Changes to a nanobody modelled against mouse transcriptional adaptor 2-like

Target, possibly a single domain of the protein: GSSGSSGIDSGLSPSVLMASNSGRRSAPPLNLTGLPGTEKLNEKEKELCQVVRLVPGAYLEYKSALLNECHKQGGLRLAQARALIKIDVNKTRKIYDFLIREGYITKA

Starting nanobody (both chains numbered sequentially): QVQLVESGGGLVQAGGSLRLSCAASGFTSSIDYMAWYRQAPGKEREWVAAITSYRGTTKYADSVKGRFTISRDNAKNTVYLQMNSLKPEDTAVYYCYVLSSGKYWGQGTQVTVSA

Backbone model:
């Protein structure tokens, strides 16, 4: 590719991405090596699991639940996603936003 | 290329049974979700049953629960819909749906249930 990746990768570190909120403790990306379910993730899903610190198997179960409900009713609201996958609300929002962005589910 | 081939539709008496098949081929990405939808004349396409790739979790519309069974043969990338105790209200074109790197629909197979 283009060496025009100029400026986009100018000094931002993984820790900046992980510590995006000033009131939160920084955590390193989850190491997926050897974790069951990793082989079933595409590259963007691996990045999600690493950054959000989701065990791949658990992520896959959450993805399945949201896919089913979304397709059953023709869309999915964040509140419904939260009711279905009862984990940290910020992690739920990140999974939901990712699945919308990547075309797996649609907003209601 | 990507193909979804439905089969098994037909004409059947009320109370009878049919088994629909959907053979999926040509997918280069993992298949995340497979489902059956149906559309009766003059009505919107409605979700009927689904099965996920991870752990094979199944879900059903209330109108078919207890009568229809979705299953999957992972080796053949084929999803089945066993339809028992069929009613005239089940008359519709049944469509296979696959979610992978995109959304894919079959051409549909007609199921007609006579009174």
């Amino acid at each position: 590719g283009s060496s025009g990746s100029s400026g986009i990768d100018s000094g931002l570190s993984p820790s900046v991405l992980m510590a995006s909120n000033s009131g939160r403790r920084s955590a390193p990306p989850l190491n997926l090596t050897g974790l069951p379910g990793t082989e079933k993730l595409n590259e963007k899903e691996k990045e999600l699991c690493q950054v959000v610190r989701l065990v791949p198997g658990a992520y896959l179960e959450y993805k399945s639940a949201l896919l089913n409900e979304c397709h059953k009713q023709g869309g999915l609201r964040l509140a419904q996603a939260r009711a279905l996958i009862k984990i940290d609300v910020n992690k739920t929002r990140k999974i939901y936003d990712f699945l919308i962005r990547e075309g797996y589910i649609t907003k209601a | 290329q990507v193909q979804l081939v439905e089969s098994g539709g037909g004409l059947v008496q009320a109370g009878g049974s049919l088994r629909l098949s959907c053979a999926a081929s040509g997918f280069t990405s993992s298949i995340d979700y497979m489902a059956w939808y149906r559309q009766a004349p003059g009505k919107e396409r409605e979700w009927v049953a689904a099965i996920t790739s991870y752990r094979g979790t199944t879900k059903y519309a209330d109108s078919v629960k207890g009568r229809f069974t979705i299953s999957r043969d992972n080796a053949k990338n084929t999803v089945y819909l066993q339809m028992n105790s069929l009613k005239p209200e089940d008359t519709a074109v049944y469509y296979c749906y696959v979610l992978s790197s995109g959304k894919y629909w079959g051409q549909g197979t007609q199921v007609t249930v006579s009174a």

All structures and effects described here were predicted by computation and judged at the interface, not measured.

Variant 1. Y33S/L99Y was predicted to impair binding severely relative to the starting design. Y33 in CDR1 had packed against target L67, N68 and H71, and L99 in CDR3 against target L67 and Y104. No reliable complex emerged, so the effects of removing one ring and adding another could not be separated.

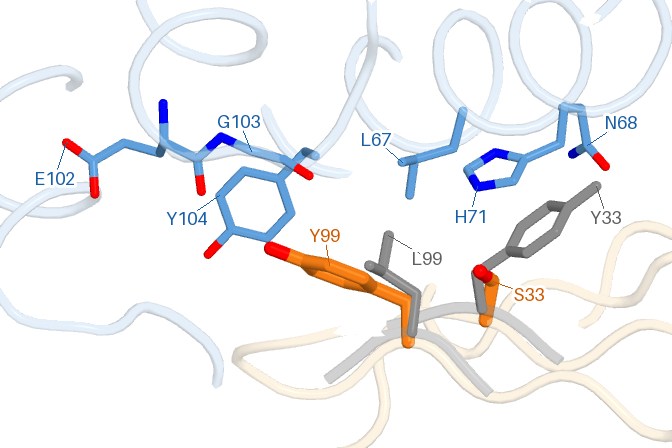
Y33S/L99Y overlaid on the earlier pose near target L67, H71 and Y104, with old side chains gray, new ones orange and target residues blue. In every panel, a dashed line is a polar contact in that particular model; some don't hold up in repeat predictions, and the text doesn't count them.

Variant 2. T52Y/R55E, both in CDR2, was also predicted to impair binding greatly. T52 had rested on target S64, and R55 had formed a salt bridge with target E61. The variant could not be placed with confidence, perhaps because glutamate repelled E61 or tyrosine crowded the helix.

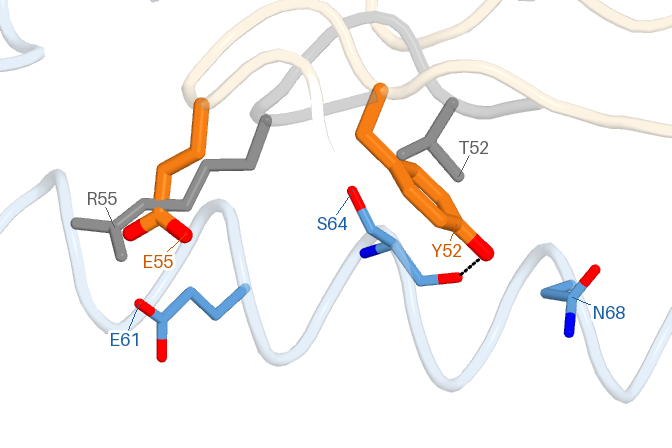
T52Y/R55E with target E61, S64 and N68.

Variant 3. K103R in CDR3 was predicted to improve binding and became the current lead. Lysine had only grazed target G103 and T106, whereas arginine hydrogen-bonded to target H71 and the backbone of target G103 and Y104. Its guanidinium group offers several donors, which probably suited the exposed backbone of this loop.

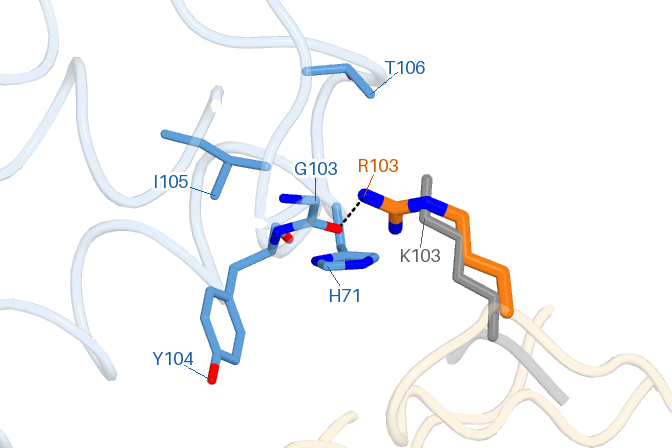
K103R with target H71 and loop residues G103 to T106.

Variant 4. For Y54K/Y97R, binding was predicted to be heavily impaired. Y54 in CDR2 had lain against target K40, L60 and E61, while Y97 in CDR3 had packed on and hydrogen-bonded to target H71. With both rings exchanged for flexible, positively charged chains, no dependable pose remained.

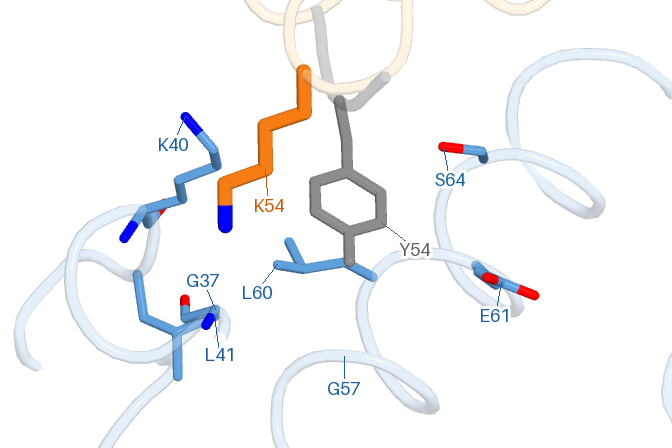
Y54K overlaid on the earlier pose near target K40, L60 and E61.

Variant 5. D32W/R55W brought a large predicted impairment of binding. D32 in CDR1 had paired with target K63 and packed on target Y104, and R55 had paired with target E61. Bulky, neutral tryptophans could supply neither salt bridge, which may explain why the placement became uncertain.

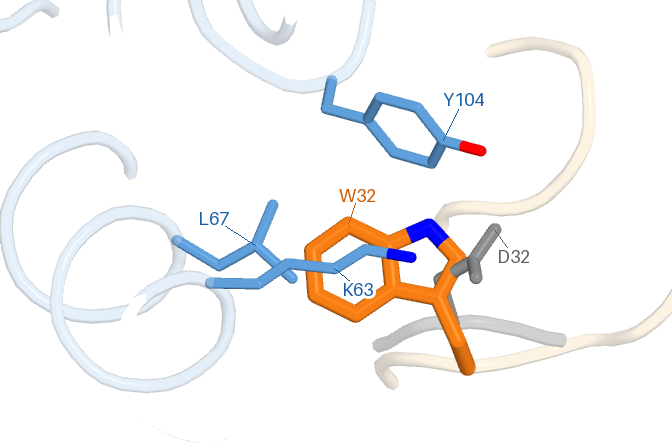
D32W overlaid on the earlier pose near target K63, L67 and Y104.

Variant 6. L99K alone was predicted to impair binding sharply. In the current lead, L99 packed on target Y104, and lysine gave no trustworthy complex. A charge was probably costly so close to the nonpolar surfaces of target L67 and Y104.

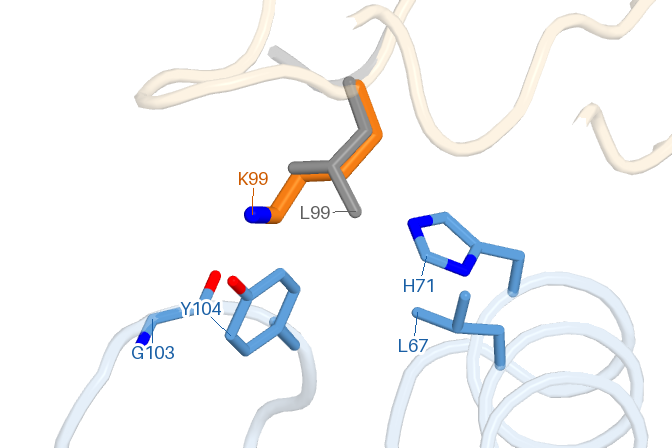
L99K overlaid on the earlier pose near target L67, H71 and Y104.

Variant 7. L99I/R103Y, both in CDR3, was predicted to impair binding greatly. It altered the side chain resting on target Y104 and removed the arginine that bonded to target H71 and the loop backbone. The resulting pose was too uncertain to interpret.

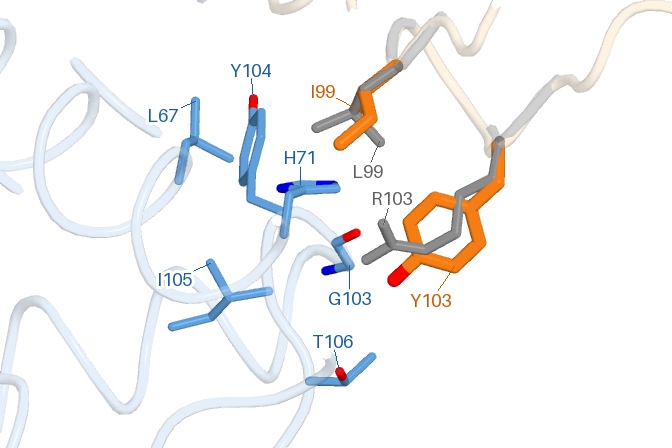
L99I/R103Y overlaid on the earlier pose near target H71, G103 and Y104.

Variant 8. T57Y in CDR2 left predicted binding essentially unchanged and was not retained. Threonine had made no consistent contact, whereas tyrosine hydrogen-bonded to target E61 and packed on E61 and S64. Why these additions brought no advantage was unclear.

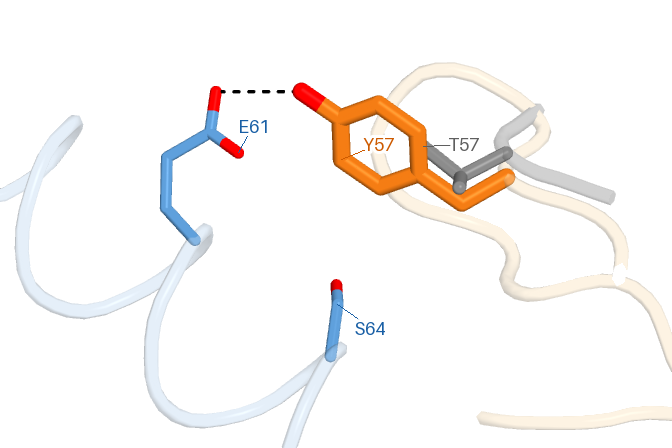
T57Y with target E61 and S64.

Variant 9. With Y33N/R103G, binding was predicted to be severely impaired. Y33 had covered target L67, N68 and H71 and hydrogen-bonded to N68, while R103 had held the target loop. Asparagine offers little nonpolar surface and glycine has no side chain, so either loss might explain the lack of a credible pose.

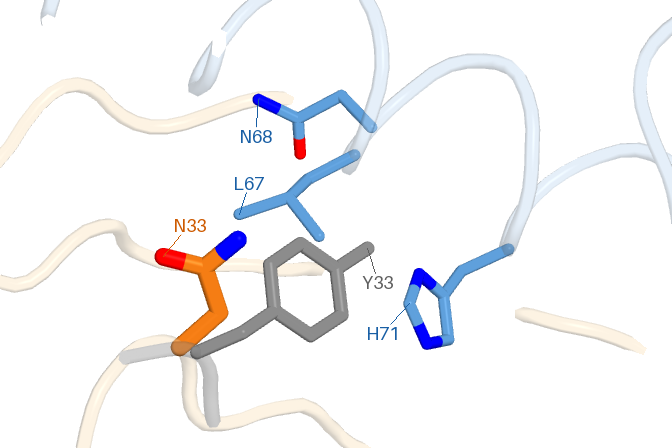
Y33N overlaid on the earlier pose near target L67, N68 and H71.

Variant 10. T52I/L99W was predicted to impair binding markedly. I52 touched target N68 as well as S64. W99 spread beyond target Y104 to H71, G103 and T106 and hydrogen-bonded to the loop backbone. However, the salt bridge from D32 to target K63 disappeared, as did the packing of framework W47 on target H71 and of Y54 on target E61. The larger side chains may have unseated the rest of the nanobody.

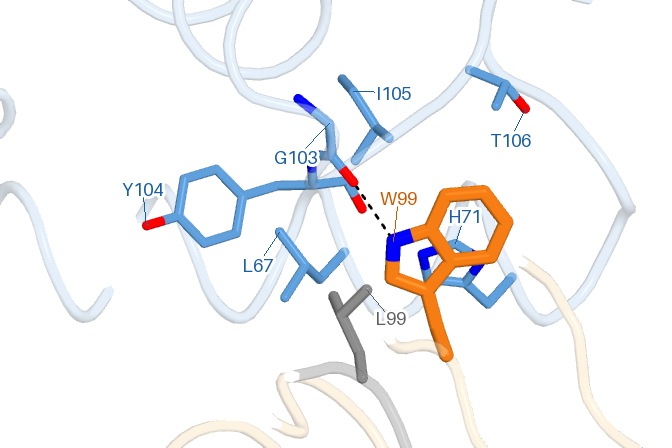
L99W with target L67, H71 and loop residues G103 to T106.

Variant 11. L99I on its own produced a large predicted impairment of binding. Isoleucine added target L67 and H71 to leucine's contact with Y104, but R103 lost its bond to the target Y104 backbone and Y54 left target K40. D32 shifted its packing from target Y104 to K63 and approached the like-charged target E45. Branching nearer the backbone apparently disturbed the fit, suggesting that shape mattered here as well as hydrophobicity.

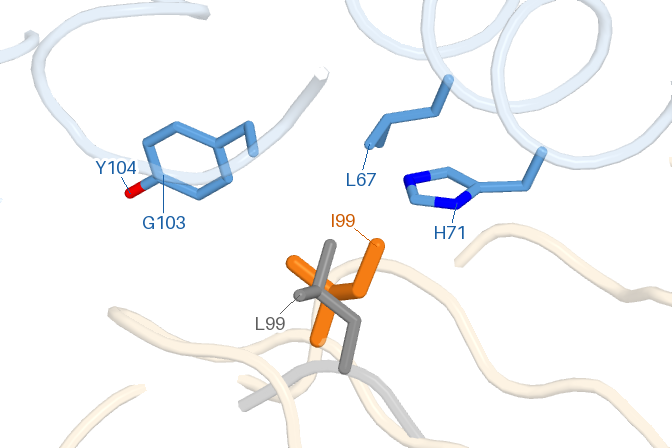
L99I with target L67, H71, G103 and Y104.

Variant 12. R103S was predicted to impair binding severely. Serine was presumably too short to replace arginine's hydrogen bonds to target H71, G103 and Y104, and no convincing complex was obtained.

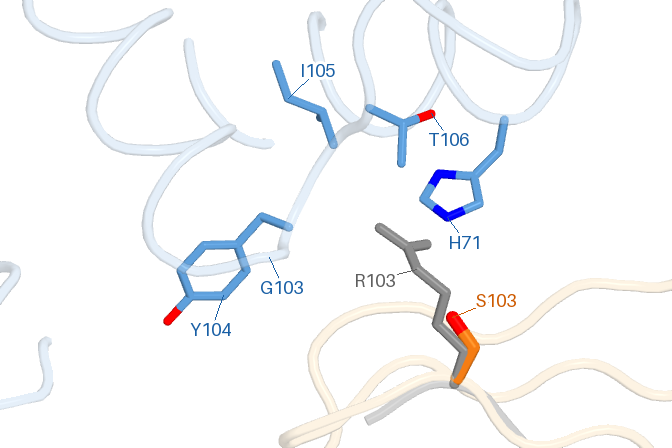
R103S overlaid on the earlier pose near target H71, G103 and Y104.

Variant 13. Y33L/G56D was predicted to improve binding, and both changes entered the current lead. Leucine kept tyrosine's packing on target L67 and H71 but gave up its contacts with N68. Position 56 in CDR2 made no lasting contact before or after. Elsewhere, T52 reached target L67, the T57 backbone hydrogen-bonded to target N68, and K59 packed on target E69. The smaller residue at 33 may have let CDR2 settle against the helix, although this pair did not isolate its effect.

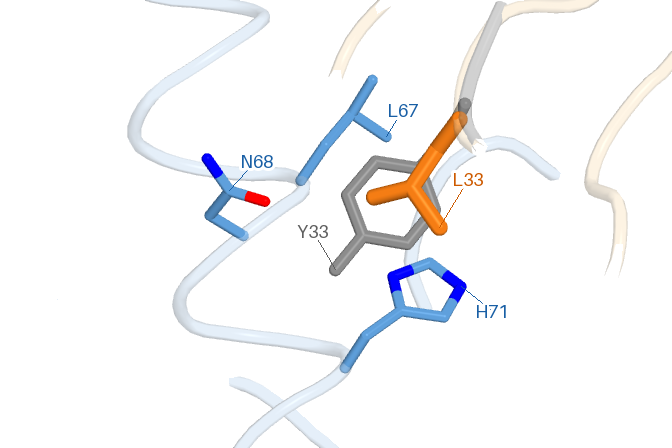
Y33L with target L67, N68 and H71.

Variant 14. S53A/T57Y, both in CDR2, was predicted to improve binding further and became the current lead. Y57 kept the backbone bond to target N68, hydrogen-bonded to target E61 and packed on E61 and S64. T52 lost a hydrogen bond to target S64 and its contact with L67. Neither serine nor alanine at 53 engaged the target steadily. Because T57Y had been neutral in variant 8, the gain could reflect S53A, the intervening changes or their combination with tyrosine.

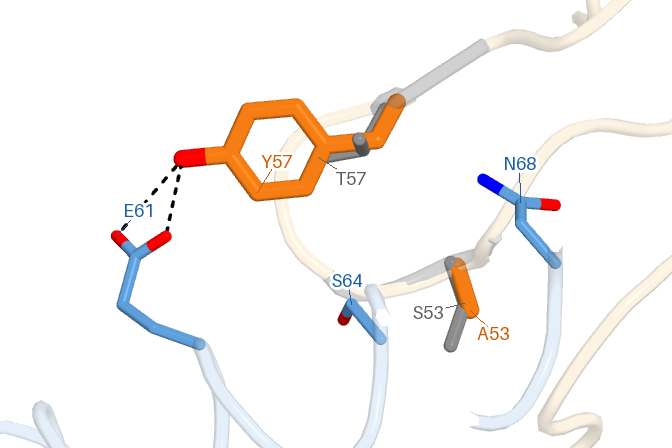
S53A/T57Y with target E61, S64 and N68.

Variant 15. R103Y alone was predicted to impair binding greatly. Arginine had bonded to the backbone of target G103 and Y104, whereas tyrosine found no stable partner. Target H71 also exchanged its hydrogen bond with Y97 for one with nanobody Y37. As with serine, the result suggested that the loop favored a long, positively charged donor.

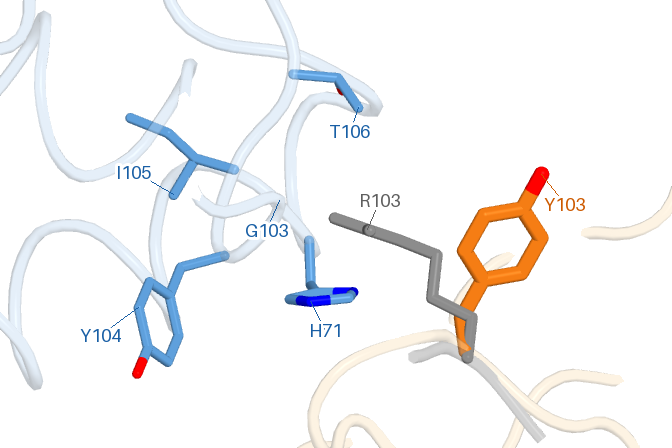
R103Y with target H71 and loop residues G103 to T106.

Variant 16. The reversion L33Y was predicted to impair binding. Tyrosine retained the packing on target L67 and H71 and regained its contacts with N68, and nanobody Y37 bonded to the target H71 backbone. However, the Y57 backbone released target N68, and K59 lost its salt bridge with target E69 and its packing on K72. This single change supported the idea that leucine helped by leaving room for CDR2.

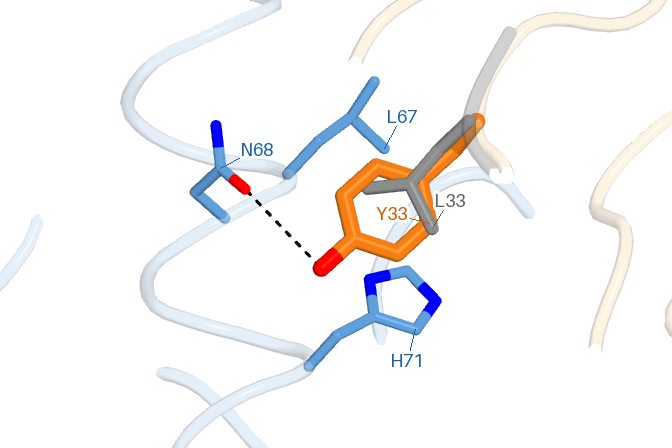
L33Y with target L67, N68 and H71.

Variant 17. For D32W/L33F in CDR1, the predicted impairment of binding was large. The changes removed the charge paired with target K63 and put a ring where leucine had fitted against target L67 and H71. No pose could be assigned reliably. Both variants containing D32W fared badly, but neither tested it alone.

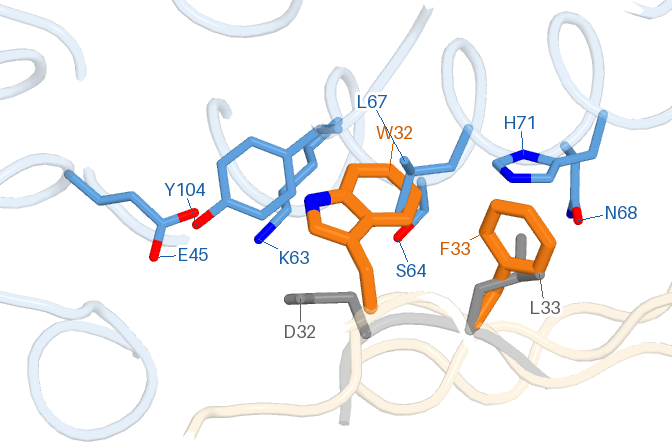
D32W/L33F overlaid on the earlier pose near target K63, L67, H71 and Y104.

Variant 18. Y97F was predicted to impair binding severely. Tyrosine had both packed on and hydrogen-bonded to target H71, whereas phenylalanine kept no regular contact and the nanobody shifted position. The hydroxyl, the only group removed, thus appeared to help fix the pose.

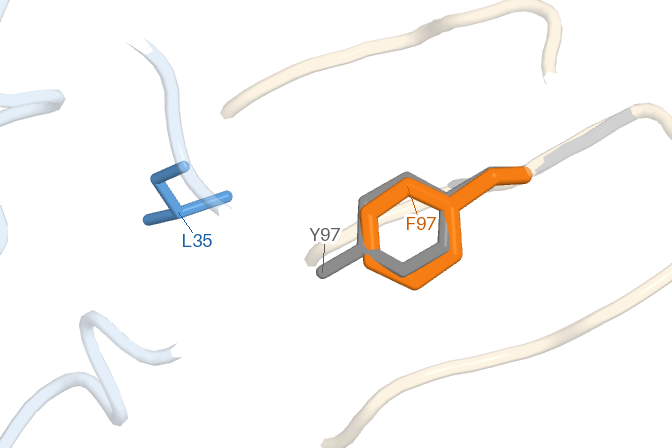
Y97F near target L35, with the earlier nanobody overlaid on the new pose.

Variant 19. I51L in CDR2 made no appreciable difference to predicted binding and was not kept. Both residues only brushed target N68, which probably left little for their shapes to affect.

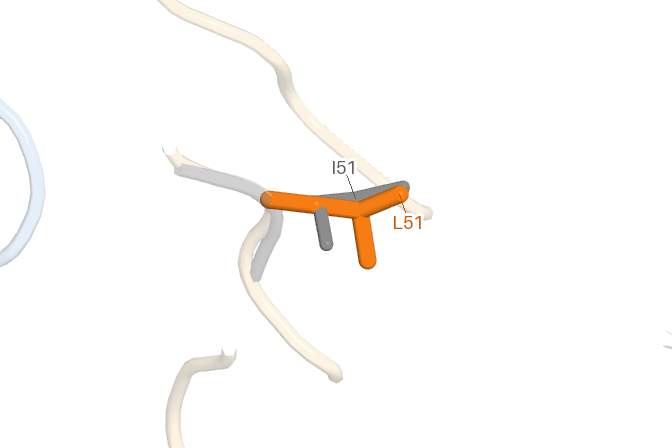
I51L, with no target residue near enough to be drawn.

The best design was variant 14, carrying Y33L/S53A/G56D/T57Y/K103R. Its interface was modelled with confidence, and it was predicted to improve binding greatly over the starting nanobody.

Final sequence: QVQLVESGGGLVQAGGSLRLSCAASGFTSSIDLMAWYRQAPGKEREWVAAITAYRDYTKYADSVKGRFTISRDNAKNTVYLQMNSLKPEDTAVYYCYVLSSGRYWGQGTQVTVSA

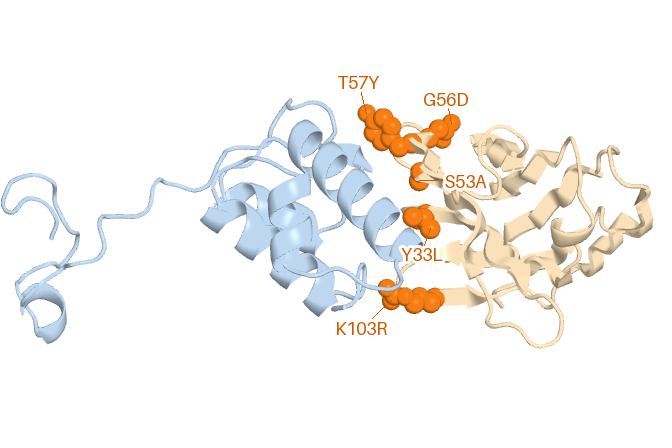
The final complex, with the target pale blue, the nanobody pale orange and side chains that differ from the start as orange spheres.

The predictions favored three features most clearly in CDR3: arginine at 103 to bond to the backbone of target G103 and Y104, leucine at 99 against target Y104, and tyrosine at 97 with its hydroxyl on target H71. In CDR1, they preferred leucine to tyrosine at 33, covering target L67 and H71 while apparently leaving N68 accessible to the backbone of Y57.

The favored design also matched target K63 with D32, E61 with R55 and Y57, and E69 with K59, while W47, T52 and Y54 packed on the target helices. Support for these individual side chains was weaker, since most were changed only in pairs or never. The predictions argued against charge, altered branching and probably extra bulk at 99, short or aromatic residues at 103, and loss of the hydroxyl at 97. They also disfavored added local contacts that came at the expense of interactions elsewhere.